# Side-chain changes in an antibody Fv directed at excinuclease ABC subunit A

The target is excinuclease ABC subunit A from Rheinheimera pacifica, possibly a single domain of it: MNKKIMLVALSAALICGTAEARNDVLNLPLDKIIGTDKANQALHNVPVYFAGQSHPAISSNWGEVTTSRKTNAFGKSDEEACQWVLLSALKVLQEAAQQRGYDAVVNIRSNYQNKEFTSATEFQCGAGAIMAGVALKGDLVKF

The starting binder is an antibody Fv: VH: EVQLQQSGPVLVKPGASVKISCKASGYTITSEDMHWVRQSNGKSLEWIGRIIVKYEVMSYKHNFKDKASLTVDKSSSTAYMELHSLTSEDSAVYYCARGDFDYWGQGTTLTVSS VL: QAVVTQESALTTSPGETVTLTCRSSTGAITSKDDVNWVQEKPDHLFTGLIAGTINRLPGVPARFSGSLIGDKAALTITGAQTEDEAIYFCALPIQGQWVFGGGTKLTVL

Numbering runs sequentially along each chain rather than by an antibody scheme. Binder residues are marked VH or VL, and unmarked residues belong to the target. All structures and binding effects are computed, not measured, and may be mistaken.

The site combines a strand bearing W62, E64, V65 and T66 with a helical face running from V92 to R100. In the starting model, CDR-H2 supplies most contacts, packing against both and forming a backbone hydrogen bond from VH M58 to T66. Salt bridges join VH D33 to R100 and VH K65 to E64. Each mutant is made from, and compared with, the best design so far, called the reference.

## VH D33Y

When VH D33Y is put into the binder, predicted affinity falls sharply. The aspartate, in CDR-H1, forms a salt bridge with R100, whereas the tyrosine mutant cannot be placed reliably on the target. Lost charge, added bulk or both may be responsible. The aspartate stays.

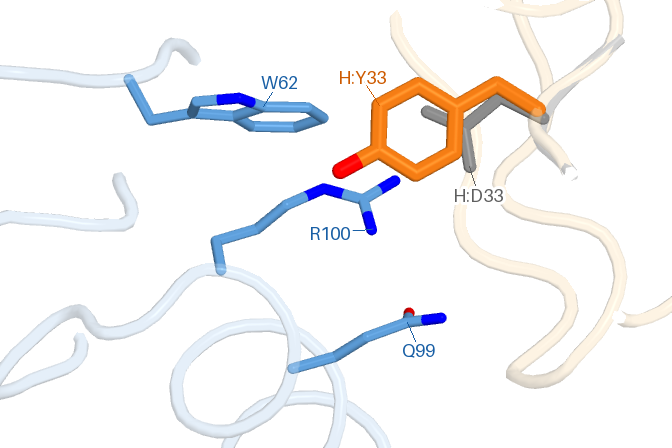
VH D33Y near W62, Q99 and R100, with the mutant laid onto the earlier pose, the old side chain gray, the new one orange and target residues blue. Dashes in these pictures mark polar contacts in a single prediction; the text goes by what most predictions agree on, which may be fewer bonds.

## VL Q95R

Computationally, the binder carrying VL Q95R compares favorably with the reference. The CDR-L3 glutamine has no persistent target contact, while arginine just reaches W62 and G63. Its greater length may help, though such faint contacts explain little. This mutant becomes the reference.

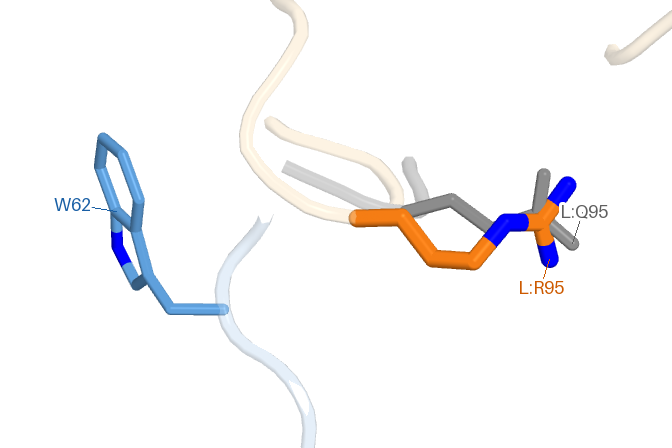
VL Q95R near W62, with the earlier binder laid onto the mutant's pose.

## VH I52T

With VH I52T in place, modelled binding is much weaker. The CDR-H2 isoleucine packs against R100 in the reference, and threonine yields no dependable complex. An arginine offers a hydrocarbon stem as well as a charge, and the shorter, more polar threonine probably covers it poorly. The change is discarded.

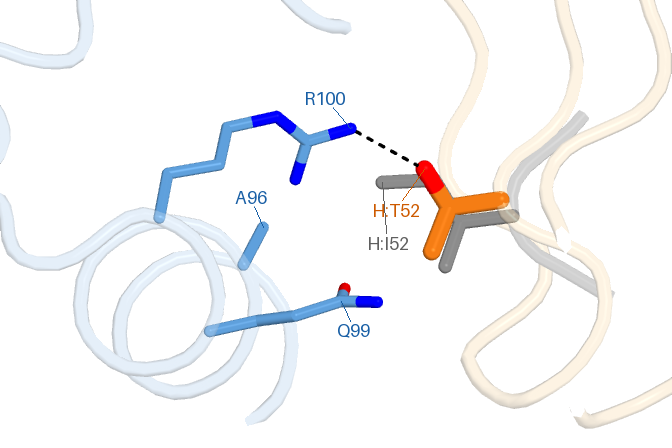
VH I52T beside A96, Q99 and R100.

## VH Y55H

The binder bearing VH Y55H is predicted to stick far worse than the reference. This CDR-H2 tyrosine lies against E95 and Q99 on the helix. Histidine is also aromatic, but its smaller, more polar ring may offer too little packing surface, and the binder's position becomes uncertain. Tyrosine is retained.

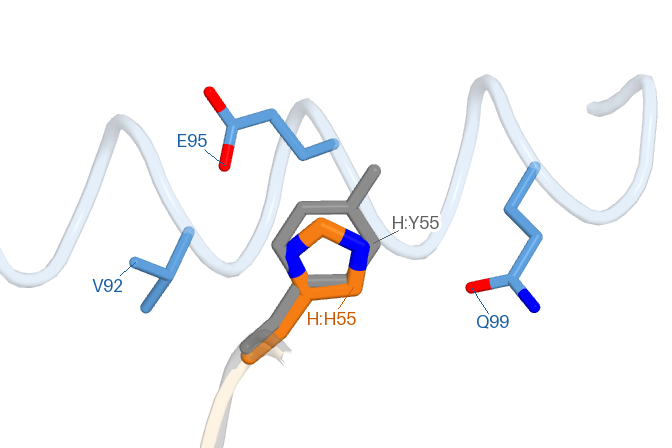
VH Y55H beside V92, E95 and Q99.

## VH Y55Q

The computed interaction of the VH Y55Q mutant loses much of the reference's strength. Glutamine could in principle hydrogen-bond to E95 or Q99, yet no credible arrangement emerges. Polar groups alone apparently cannot replace the ring's packing on these residues, and the reference stands.

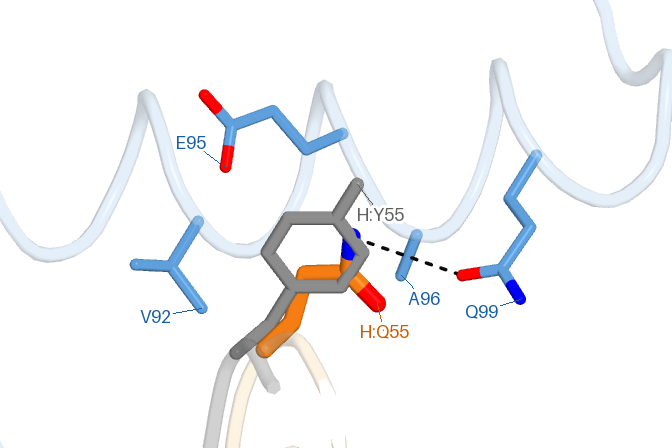
VH Y55Q beside V92, E95, A96 and Q99.

## VH I52M

Introducing VH I52M raises predicted affinity. Where isoleucine packs only on R100, methionine packs on W62, A96 and R100. Its longer, flexible, nonpolar chain seems able to span strand and helix, which would also fit the poor showing of the shorter threonine. The change joins VL Q95R in the reference.

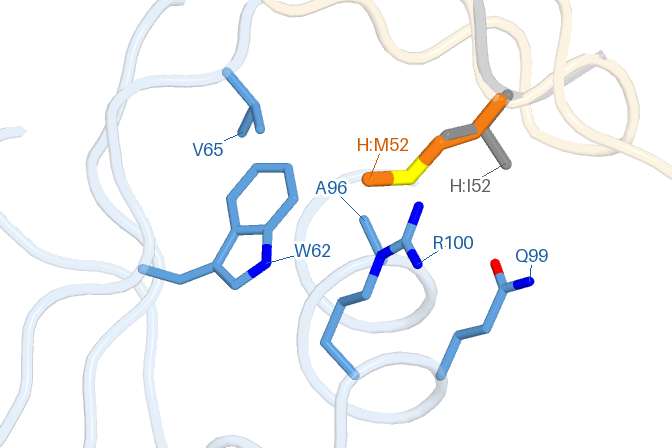
VH I52M among W62, V65, A96, Q99 and R100.

## VH D33L

In the calculations, the binder carrying VH D33L compares very unfavorably with the reference. Leucine resembles aspartate in shape but lacks its charge, and the salt bridge to R100 dwindles to a glancing contact.

Elsewhere, VH E56 loses a backbone hydrogen bond to T67, and VH V57 loses its packing on V92. VH S59 gains a hydrogen bond to the E64 backbone, and VH R50 no longer sits close to the like-charged R100, but these evidently do not compensate. Aspartate is kept.

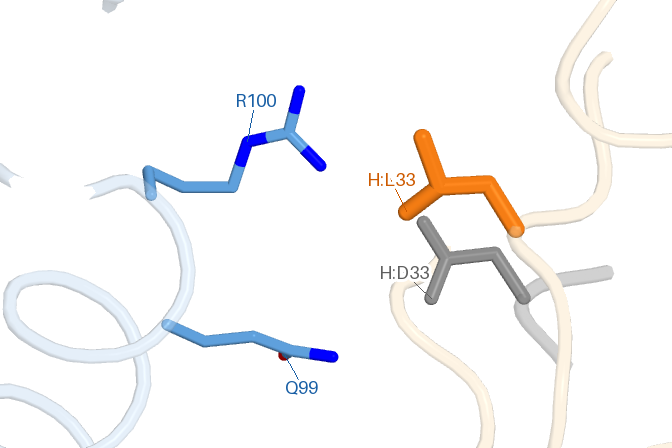
VH D33L beside Q99 and R100.

## VH V57I

With VH V57I in place, binding is expected to be far weaker. This CDR-H2 valine nestles among V65, V92, L93 and A96, a hydrophobic patch between strand and helix. Isoleucine adds just one methylene group, yet no reliable binding mode remains, suggesting a pocket with little spare room. Valine stays.

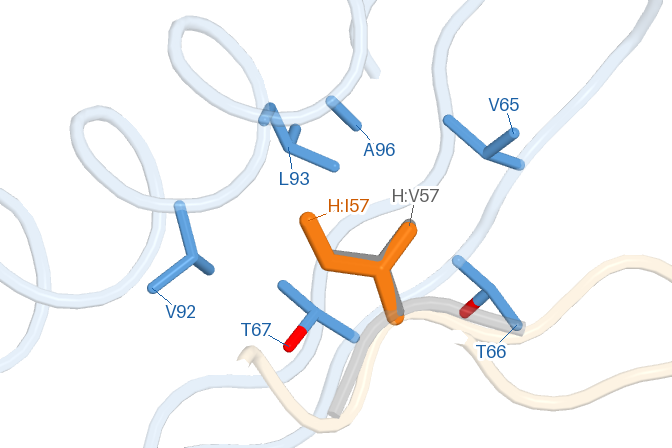
VH V57I, laid onto the earlier pose, among V65, T66, T67, V92, L93 and A96.

## VH Y55P

The binder bearing VH Y55P is modelled as sticking much worse than the reference. Proline removes the broad ring that rests on E95 and Q99, and the complex is left poorly defined. Its constrained backbone might additionally distort CDR-H2. The change is not kept.

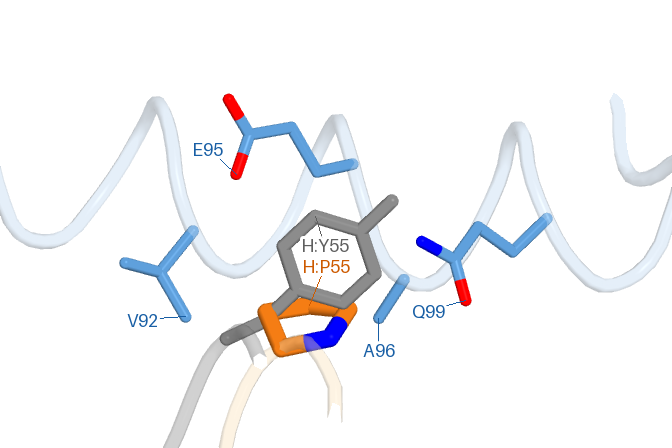
VH Y55P beside V92, E95, A96 and Q99.

## VH V57Y

The predicted interaction of the VH V57Y mutant loses a great deal of strength. Valine's contacts with V65, V92, L93 and A96 give way to an unresolved placement. As with isoleucine, excess size is the likely cause, and the reference is unchanged.

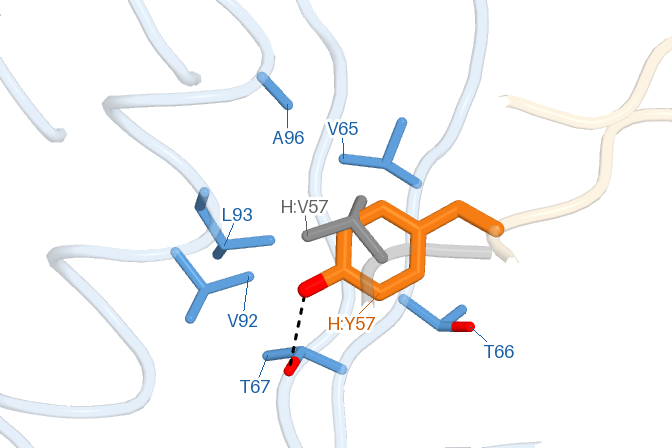
VH V57Y among V65, T66, T67, V92, L93 and A96.

## VH Y55R

When VH Y55R is introduced, computed affinity drops steeply. Arginine might be expected to pair with E95, but no trustworthy complex replaces the tyrosine's packing on E95 and Q99. Taken with histidine, glutamine and proline, this suggests that a large aromatic surface matters more here than complementary charge. Tyrosine remains.

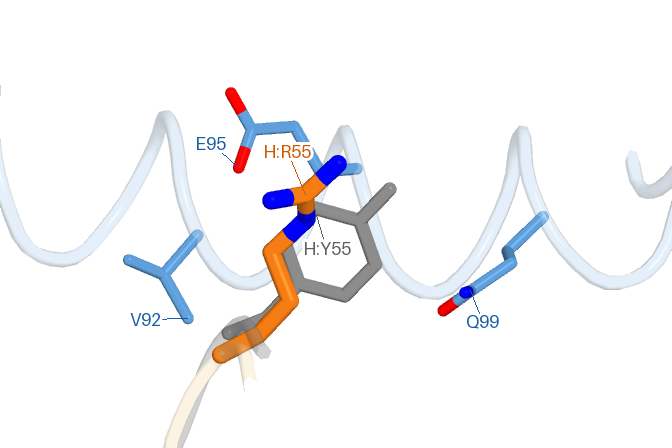
VH Y55R beside V92, E95 and Q99.

## VL P93E

Computationally, the binder carrying VL P93E compares very favorably with the reference. The CDR-L3 proline makes no lasting target contact, and glutamate only grazes W62. However, VL R95 now packs on N61, and VH K65 is no longer close to the like-charged K137.

The glutamate's own contact hardly accounts for so large a gain. Removing proline may instead let the loop settle better against the strand. The change is carried forward with VL Q95R and VH I52M.

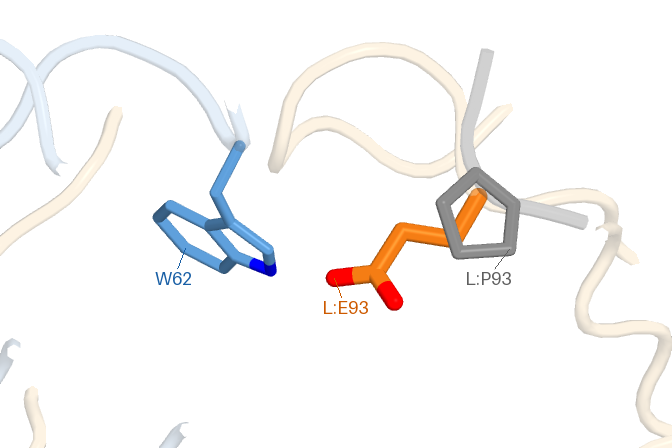
VL P93E near W62.

## VH D33V

With VH D33V in place, predicted binding is weaker than for the reference. The salt bridge to R100 disappears, valine finds no stable contact, and VH K65 again approaches K137. Tyrosine, leucine and valine differ in size but are all uncharged, which points to the negative charge as the useful feature. Aspartate is retained.

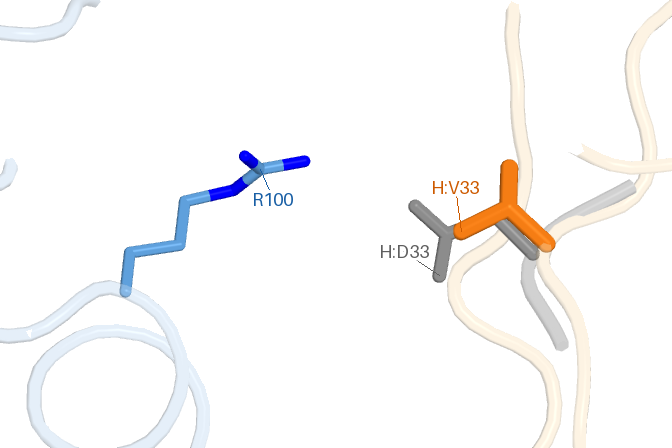
VH D33V near R100.

## VL G96L

The binder bearing VL G96L is expected to stick far worse than the reference. The CDR-L3 glycine forms a backbone-to-backbone hydrogen bond with W62, and the leucine mutant has no well-defined position on the target. A side chain may obstruct this close approach or disfavor the loop conformation it requires. Glycine stays.

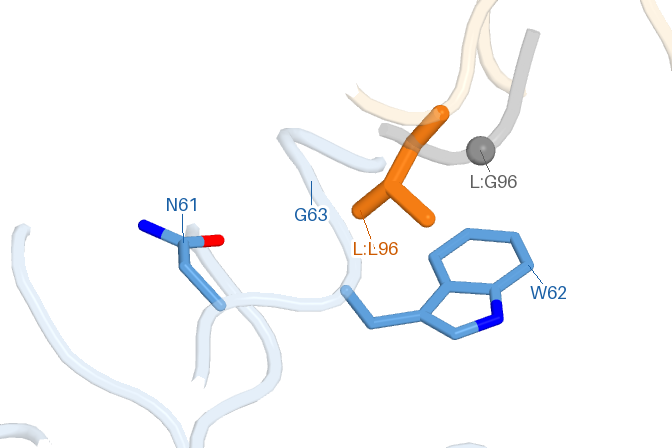
VL G96L beside N61, W62 and G63.

## VH S59G

The modelled interaction of the VH S59G mutant loses strength against the reference. The CDR-H2 serine lightly touches W62 and E64. Glycine keeps only the faint E64 contact, and the binder shifts on the target. So small a contact loss is an incomplete explanation, and added backbone flexibility may contribute. Serine is kept.

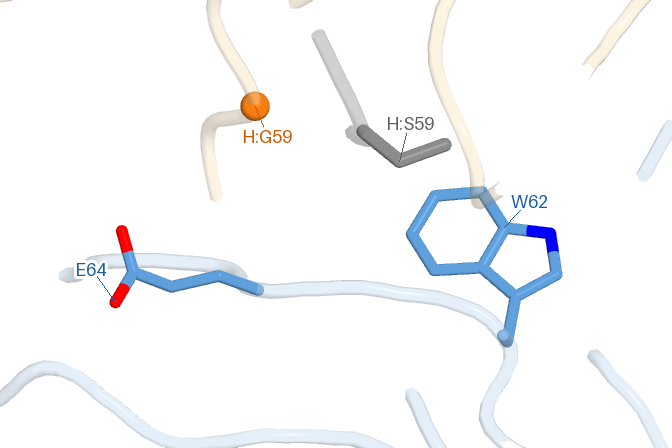
VH S59G beside W62 and E64.

## The resulting design

The best design overall is VH I52M + VL P93E + VL Q95R. It is predicted to bind far better than the starting Fv, through a confidently modelled interface.

Its sequence is: VH: EVQLQQSGPVLVKPGASVKISCKASGYTITSEDMHWVRQSNGKSLEWIGRIMVKYEVMSYKHNFKDKASLTVDKSSSTAYMELHSLTSEDSAVYYCARGDFDYWGQGTTLTVSS VL: QAVVTQESALTTSPGETVTLTCRSSTGAITSKDDVNWVQEKPDHLFTGLIAGTINRLPGVPARFSGSLIGDKAALTITGAQTEDEAIYFCALEIRGQWVFGGGTKLTVL

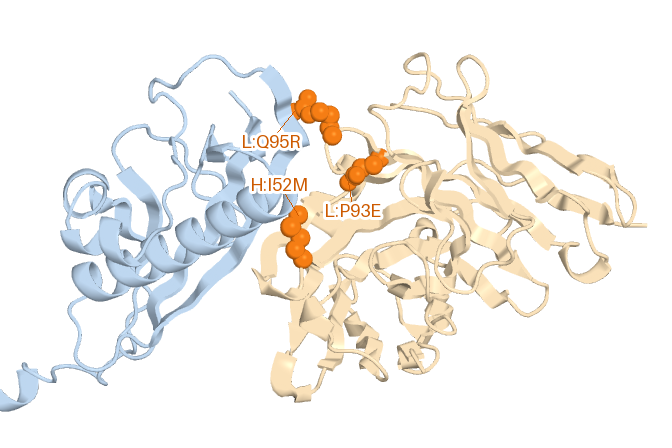
The whole final complex, with the target pale blue, the binder pale orange and side chains that differ from the start as orange spheres.

## What the target wants from a binder

Against the helix, the predictions favor an acidic side chain at VH 33 to pair with R100, tyrosine at VH 55 to cover E95 and Q99, and compact valine at VH 57 for the patch formed by V65, V92, L93 and A96. At VH 52 they favor long, nonpolar methionine, whose packing on W62 persists in the final model.

Along the strand, the modelled interface rests on backbone hydrogen bonds from VH M58 to T66, VH E56 to T67 and VL G96 to W62. Salt bridges link VH E56 to R69 and VH K65 to E64, while VH R50 packs on W62 and VH Y60 on T66. In CDR-L3, the predictions favor arginine at VL 95, which hydrogen-bonds to the N61 backbone, and glutamate over proline at VL 93, probably for an indirect reason.

They argue against removing the charge at VH 33, putting a small polar residue at VH 52, giving up the tyrosine ring at VH 55, enlarging VH 57, trimming VH 59 to glycine or adding bulk at VL 96.